Mutations in an antibody Fv modelled against a Bacillota stress responsive protein

A lysine stood apart at this site on the Bacillota stress responsive protein, occupying a loop beside an otherwise helical surface. All structures and outcomes below reflect a computed picture of the interface, and none was measured in a laboratory.

Target sequence: MIRHVVCFRFKESEKSALGAAKELLLSMDGKVPSAKKIAVHLDELKSARSFDLMLEVWLEDFAALEEYQRDAYHAGTVKPFMHEKGETSVSMDFTE

Starting Fv: VH: DVQLKQSGSSLVQPSQSLSVTCTVSGFSLTSYGVHWVRQSPGKGLEWLGVIWGDGSTDYNAAFISRLSITKDNSKSQVFFKMNSLQARDTAIYYCARDLVGGGRDNAMGYWGQGTSVTVSS VL: DIQVTQTPSSLSASLGGKVTITCKTSQDIGHRMAWYQHKPGKGPRLLIHYSVVRLPGIPSRFSGSGSGRDYSFSISNLEPEDIATYYCLQWRGPFTFGGGTKLEIK

The predicted pose of the binder on its target:
């Protein structure tokens, strides 16, 4: 099992969309077959180095991660929205 | 390409039944829900019901007693039947597919051309 | 069932202007709001999914916002092609359209 983790910081003008972004990311559960589990959390501390939103996706292996990245709903609807609203993002991918 | 093609217009007498066939292409009926929606003069859009990929149905409570949605997955056809039509049922009837497969938590994304139904008095 | 109140029922606006349409729901729908454009002789066209997400090919002058029970849809830089009736749809349970807003451009 691998975990795909992405932290997003939204553009200042777009931070009102974080609640909708959380629901949109959670909607991938059951719609993106390769995603075994999805968790989304909004940052509460808001320190100088804090990001705004963390996405976690559990996948069987790195081949499943490729399927996730190419999935029509993720690539066609979810990812473009996150890119439009995002200022920056960082990611980690690891086996557990 | 995703397409939904509906059977043609109908002139229906009061108390008769309406039958509309939605023939789909570009996707499997086992993977997507197909909804029925009507647009009546003065009332706008009204959701009538859905048949899901697994064949289960959900209906608008106001129509459940006279509405039946079925399908034939092998023929890529969805069948809409509504009984006991009255003048207030005059509308354009549409079939529409879920935007995304694999679940029931999404809006309708692709629409048929519509079937104009007139219930004569 | 979840009731949807869409306002206004009609709008008249100038080319290049901006309009805003609102939908209020009887319950929190968790962003499960879509916005449709409907023109005579055609099926409805989905513009906005999950209250804020523009579908591919939808111009950026169309936008959605809101949360909980209160949702808004806006069109900026109005063009003649925007003459239509607009509807919101909630799908938290089961499926309910708003009453519609006729947009005219003068």
């Amino acid at each position: 099992m691998i975990r795909h983790v992405v932290c997003f910081r939204f553009k200042e003008s777009e931070k009102s969309a974080l609640g909708a972004a959380k629901e949109l990311l959670l909607s991938m559960d059951g719609k993106v077959p390769s995603a075994k589990k999805i968790a989304v959390h909004l940052d509460e501390l808001k320190s100088a180095r804090s990001f705004d939103l963390m996405l976690e996706v559990w996948l069987e292996d790195f081949a499943a991660l490729e399927e996730y990245q190419r999935d029509a709903y993720h690539a066609g609807t979810v990812k473009p929205f996150m890119h439009e609203k995002g200022e920056t993002s960082v990611s980690m991918d690891f086996t557990e | 390409d995703v397409q939904l093609k509906q059977s043609g217009s109908s002139l229906v007498q009061p108390s008769q039944s309406l039958s509309v066939t939605c023939t789909v292409s570009g996707f499997s009926l086992t993977s997507y829900g197909v909804h029925w929606v009507r647009q009546s003069p003065g009332k706008g859009l009204e959701w009538l019901g859905v048949i899901w990929g697994d064949g289960s149905t959900d209906y608008n409570a106001a129509f459940i007693s006279r509405l039946s949605i079925t399908k034939d997955n092998s023929k890529s056809q969805v069948f809409f039947k509504m009984n006991s039509l009255q003048a207030r049922d005059t509308a354009i009837y549409y079939c529409a597919r879920d935007l995304v497969g694999g679940g029931r938590d999404n809006a309708m994304g692709y629409w048929g051309q519509g079937t104009s139904v007139t219930v004569s008095s | 069932d979840i009731q949807v109140t869409q306002t206004p029922s009609s709008l008249s606006a100038s080319l290049g202007g901006k309009v805003t349409i609102t939908c209020k729901t009887s319950q929190d729908i968790g962003h499960r709001m879509a916005w449709y454009q409907h023109k005579p002789g055609k099926g409805p066209r989905l513009l906005i999914h999950y209250s804020v997400v523009r579908l591919p090919g939808i111009p950026s002058r169309f936008s959605g916002s809101g949360s909980g029970r209160d949702y808004s849809f806006s069109i900026s830089n109005l063009e003649p092609e925007d003459i239509a009736t607009y509807y919101c749809l909630q799908w938290r349970g089961p499926f309910t359209f708003g009453g519609g807003t006729k947009l005219e451009i003068k």

HC and LC denote the heavy and light chains, and numbering runs sequentially along each chain. In the starting model, HC V100, D105 and N106 of CDR-H3 gathered around that lysine, target K31. CDR-L1 met target G19, A20 and E23, while CDR-L2 lay across target A20, E23, L24, S27, F81 and E84. Each mutant was made from, and compared with, the best design so far, termed the incumbent.

(1) If HC D105F was applied, predicted binding went down sharply. The aspartate, in CDR-H3, had formed a backbone hydrogen bond with target K31, whereas the mutant could not be placed reliably. A backbone bond needs no particular side chain, so the ring may have disturbed the loop, or the negative charge near the lysine may have been missed. The starting design stayed.

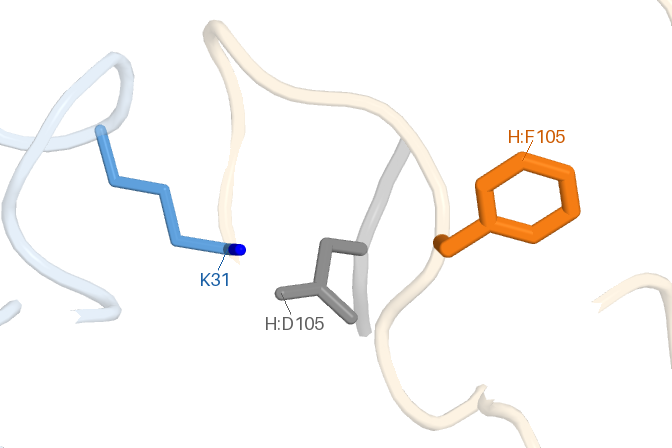
HC D105F beside target K31, with the old side chain in gray, the new one in orange and target residues in blue. Throughout, dashed lines are the polar contacts of just the one model drawn; a bond that most other predictions lack is treated as absent in the text.

(2) When LC Y50N/P56N was introduced, the modelled complex was much weaker. In CDR-L2, Y50 had rested against target E23, L24 and S27, while P56 only grazed target G76. No dependable binding mode remained, and the pair was dropped. Losing the broad aromatic face seemed the likelier cause, although the mutations were not separated.

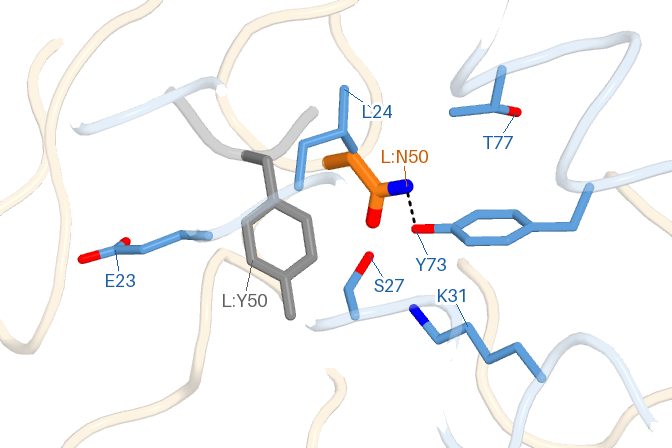
LC Y50N with target E23, L24, S27 and neighboring residues.

(3) Following HC D105Y/LC S51A, the Fv was predicted to bind far more weakly. HC D105 had supplied the backbone bond to target K31, and LC S51 had merely brushed target A20. The mutant's position was uncertain, and it was set aside. The resemblance to mutant 1 suggested that rings suited HC 105 poorly, even with a hydroxyl, though LC S51A may have contributed.

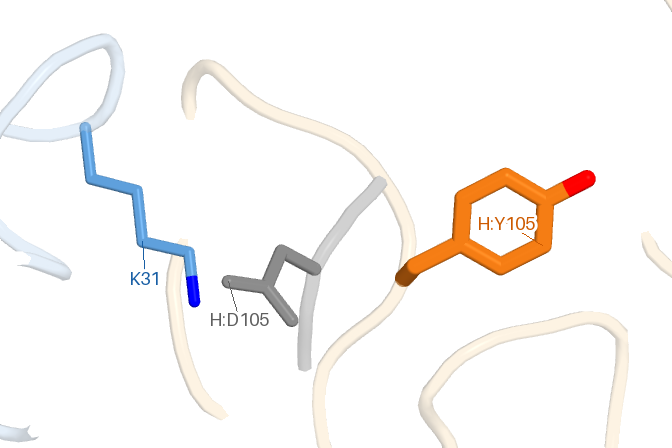
HC D105Y next to target K31.

(4) The Fv was modified through LC Y50W, and its predicted affinity rose. Tryptophan lay against the same target residues as tyrosine had: E23, L24 and S27. Its larger ring system probably covered the leucine and the adjacent stretch of helix more fully. This mutant became the incumbent.

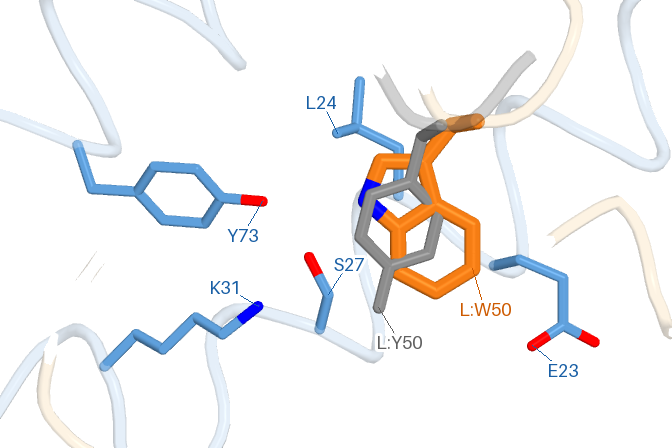
LC Y50W with target E23, L24, S27, K31 and Y73.

(5) Predicted affinity following HC N106F/LC W50Y turned out much lower. HC N106 had leaned on target K31, and LC W50 on target E23, L24 and S27, but the mutant found no convincing placement. It amounted to the starting design plus HC N106F, and since that design had formed a defined interface, the phenylalanine was implicated, perhaps through crowding near the lysine. Neither mutation was kept.

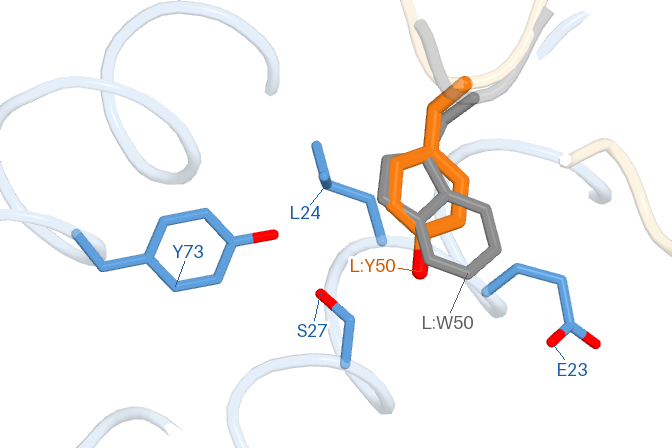
LC W50Y with target E23, L24, S27 and Y73.

(6) As long as LC H31V was included, the Fv was predicted to fall far short of the incumbent. This CDR-L1 histidine had contacted target G19, A20 and E23 and hydrogen bonded to the A20 backbone. With valine, the binding mode was unresolved. Small glycine and alanine residues leave a helix backbone accessible, and valine presumably lacked both the reach and the polar atoms to use it. Histidine was retained.

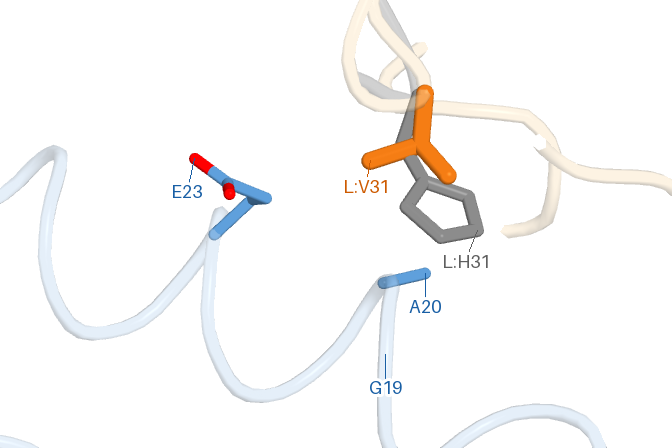
LC H31V laid onto the earlier design's pose, with target G19, A20 and E23.

(7) If LC G30S was applied, predicted binding went up. Glycine and serine alike made only glancing contact with target E23, so the contacts did not explain the gain. Serine may have steadied CDR-L1 by limiting backbone freedom. The mutation was carried forward alongside LC Y50W.

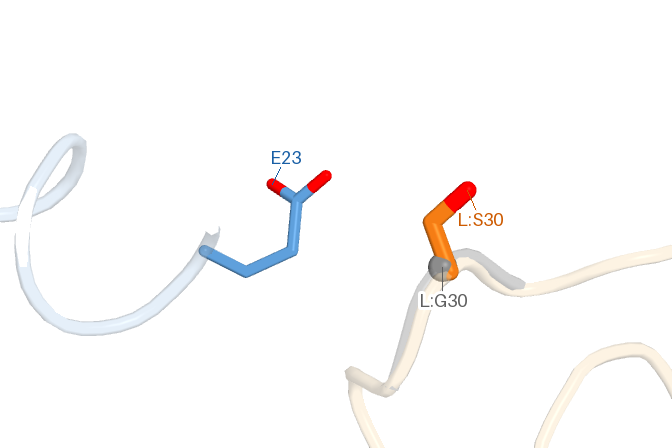
LC G30S near target E23.

(8) When HC V100P/G101S was introduced, the modelled complex was tighter. HC V100 had contacted target K31 and Y73, and proline kept only Y73. At HC 101, a glycine that skimmed target G30 and K31 gave way to a serine hydrogen bonded to K31. HC N106 also gained a hydrogen bond to that lysine, while LC V53 lost touch with target L24. A stiffer loop and better polar pairing were both plausible causes, and neither mutation could be credited alone. Both entered the incumbent.

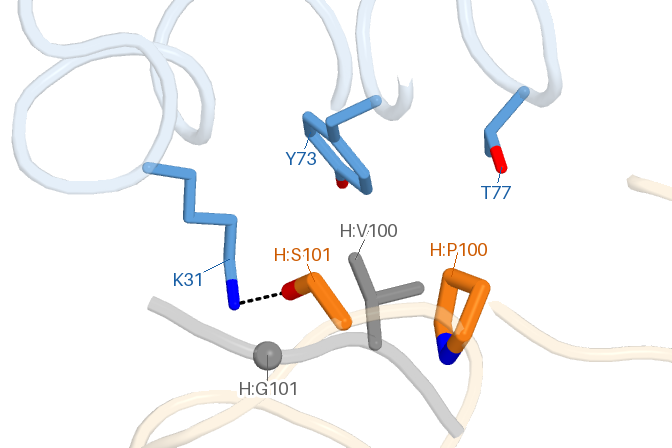
HC V100P/G101S with target K31, Y73 and T77, the old binder laid onto the new pose.

(9) Following LC W50Y/R54Y, the Fv was expected to bind much more weakly. LC Y50 still met target E23 and L24 but no longer S27. LC R54 had formed a salt bridge with target E84, whereas its uncharged replacement made no lasting contact. The hydrogen bond from HC S101 to target K31 also disappeared, as did the contact of LC V52 with target A20. The smaller ring and missing charge may together have loosened the interface. The incumbent stood.

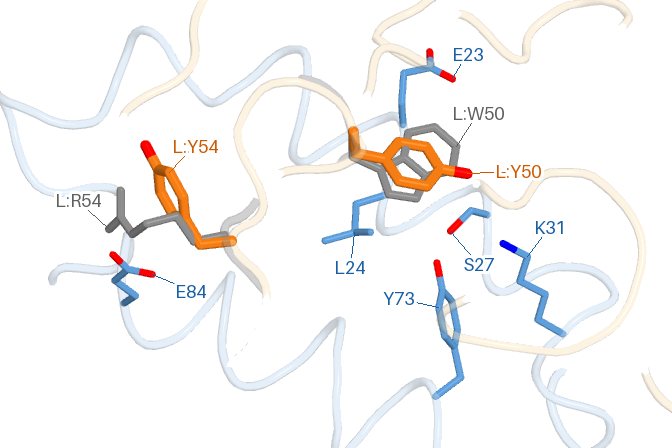
LC W50Y/R54Y with target E23, L24, S27, K31, Y73 and E84.

(10) The Fv was altered through HC G102D, and its predicted affinity fell steeply. The glycine had made no persistent target contact, yet the aspartate mutant could not be positioned with confidence. Lost contacts therefore offered no explanation. CDR-H3 may have needed a backbone conformation, or a lack of bulk, that glycine allowed. The mutation was discarded.

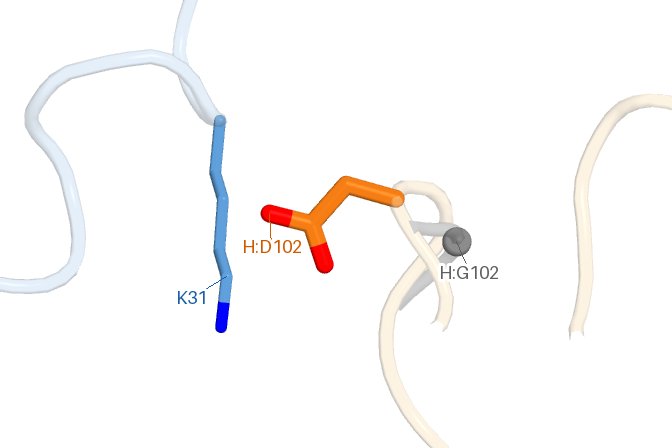
HC G102D in the vicinity of target K31.

(11) Predicted affinity following HC S101V/LC G30-site mutation S30R turned out higher. HC V101 exchanged the serine's hydrogen bond for nonpolar contact with target K31 and Y73. LC S30 had by then settled against target E23, and arginine kept that contact while adding a salt bridge. HC D105 gained a salt bridge to target K31, and HC N106 lost its hydrogen bond there. Better charge pairing and coverage of the lysine's hydrocarbon stem could each have helped. The pair was adopted together.

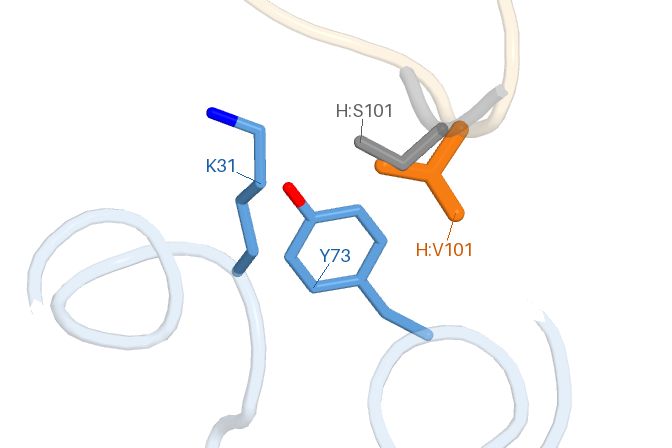
HC S101V with target K31 and Y73.

(12) With HC V101Y/LC R32N included, the Fv was predicted to underperform the incumbent by a wide margin. HC V101 had nestled against target K31 and Y73, and LC R32 had formed a salt bridge with target E23. No trustworthy complex emerged. Tyrosine may have been too large, and asparagine could not replace the positive charge, but their shares in the loss were unknown. Both were rejected.

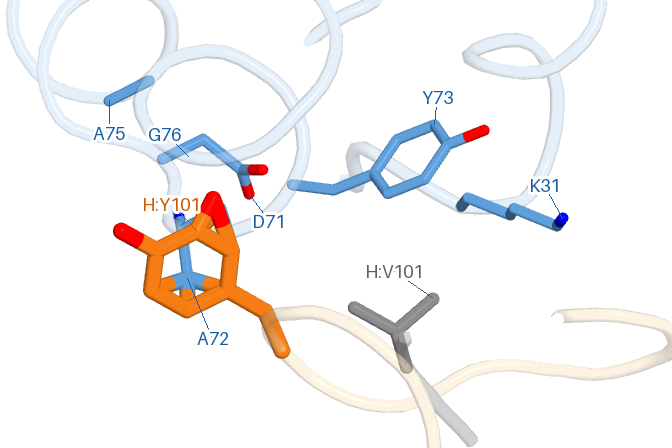
HC V101Y with target K31, Y73 and surrounding residues.

(13) If HC N106L was applied, predicted binding stayed about level. Leucine pressed against target K31, which asparagine now only grazed. However, HC V101 lost its contact with that lysine, and HC D105 lost both its backbone bond and its salt bridge to it. Leucine thus seemed to be accommodated where phenylalanine had not been, but its gain was apparently offset by its neighbors' losses. The incumbent was unchanged.

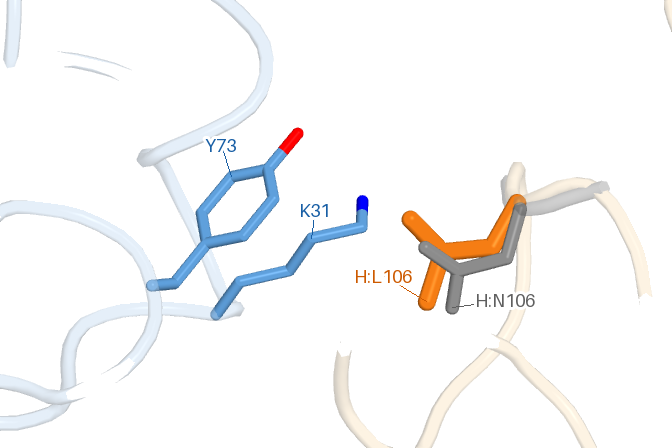
HC N106L with target K31 and Y73.

(14) When HC V101G/LC W50Y was introduced, the modelled complex was far weaker. The mutations removed the valine that met target K31 and Y73 and shrank the ring over target E23, L24 and S27, leaving no credible placement. Both replacements had been present in the starting design, so their effect apparently depended on context; glycine may have suited HC 101 less well after a proline. Neither was carried forward.

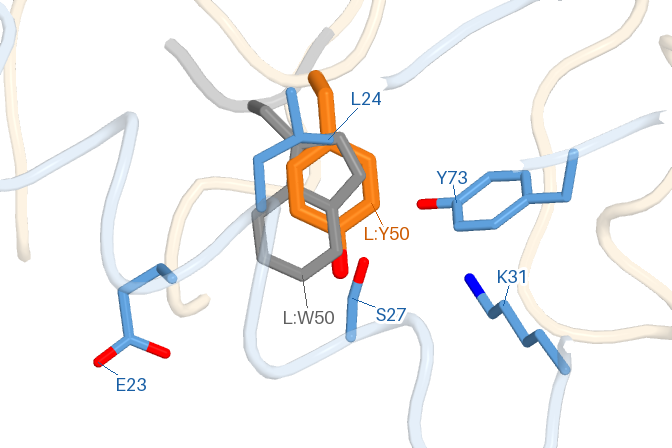
LC W50Y with target E23, L24, S27, K31 and Y73.

(15) Following HC V101D/LC V52N, the Fv was predicted to bind far more weakly. HC V101 had covered target K31 and Y73, and LC V52 had sat against target A20 and F81. The mutant's orientation could not be established. Both mutations put polar groups against largely nonpolar surfaces, probably at a cost in shedding water that the nearby lysine did not repay. Their effects were not separated, and the incumbent remained.

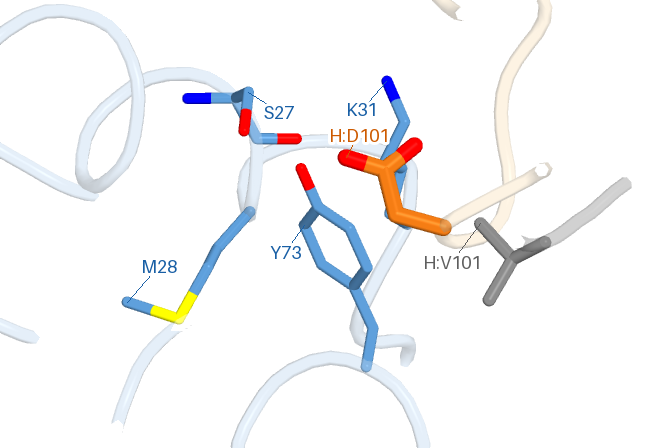
HC V101D laid onto the earlier design's pose, with target S27, M28, K31 and Y73.

The best design overall was mutant 11, which differed from the start by HC V100P/G101V and LC G30R/Y50W. It was predicted to bind far better than the starting Fv, through a confidently modelled interface.

Final Fv: VH: DVQLKQSGSSLVQPSQSLSVTCTVSGFSLTSYGVHWVRQSPGKGLEWLGVIWGDGSTDYNAAFISRLSITKDNSKSQVFFKMNSLQARDTAIYYCARDLPVGGRDNAMGYWGQGTSVTVSS VL: DIQVTQTPSSLSASLGGKVTITCKTSQDIRHRMAWYQHKPGKGPRLLIHWSVVRLPGIPSRFSGSGSGRDYSFSISNLEPEDIATYYCLQWRGPFTFGGGTKLEIK

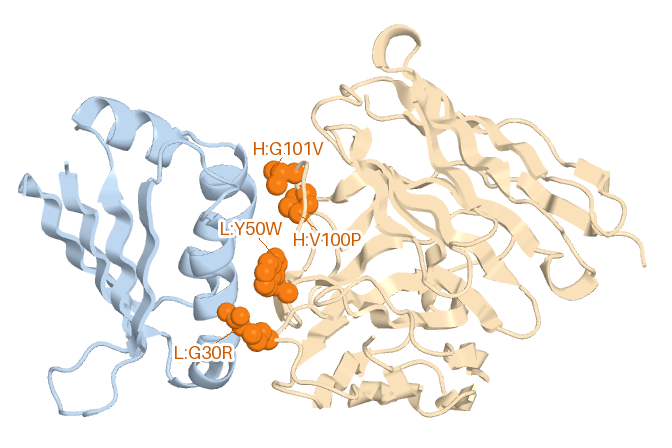
The whole final complex, with the target in pale blue, the binder in pale orange and side chains that differ from the start as orange spheres.

On the helices, the predictions favored a broad aromatic at LC 50, with tryptophan preferred to tyrosine over target E23, L24 and S27, and histidine at LC 31 to reach the target A20 backbone. The preferred design met the target's acids with arginines, LC R30 and R32 at E23 and LC R54 at E84, and placed small nonpolar LC V52 and V53 against target F81. Around target K31 and Y73, it used compact HC P100 and V101, with aspartate at HC 105 to pair with the lysine and backbone hydrogen bonds from HC R104 and D105.

The predictions argued most directly against phenylalanine at HC 105, aspartate in place of HC G102 and valine at LC 31. Evidence from paired mutations, and therefore less certain, also disfavored aromatics at HC 101 or 106, tyrosine at HC 105, aspartate or a return to glycine at HC 101, asparagine at LC 50 or 52, and removal of the positive charge at LC 32 or 54.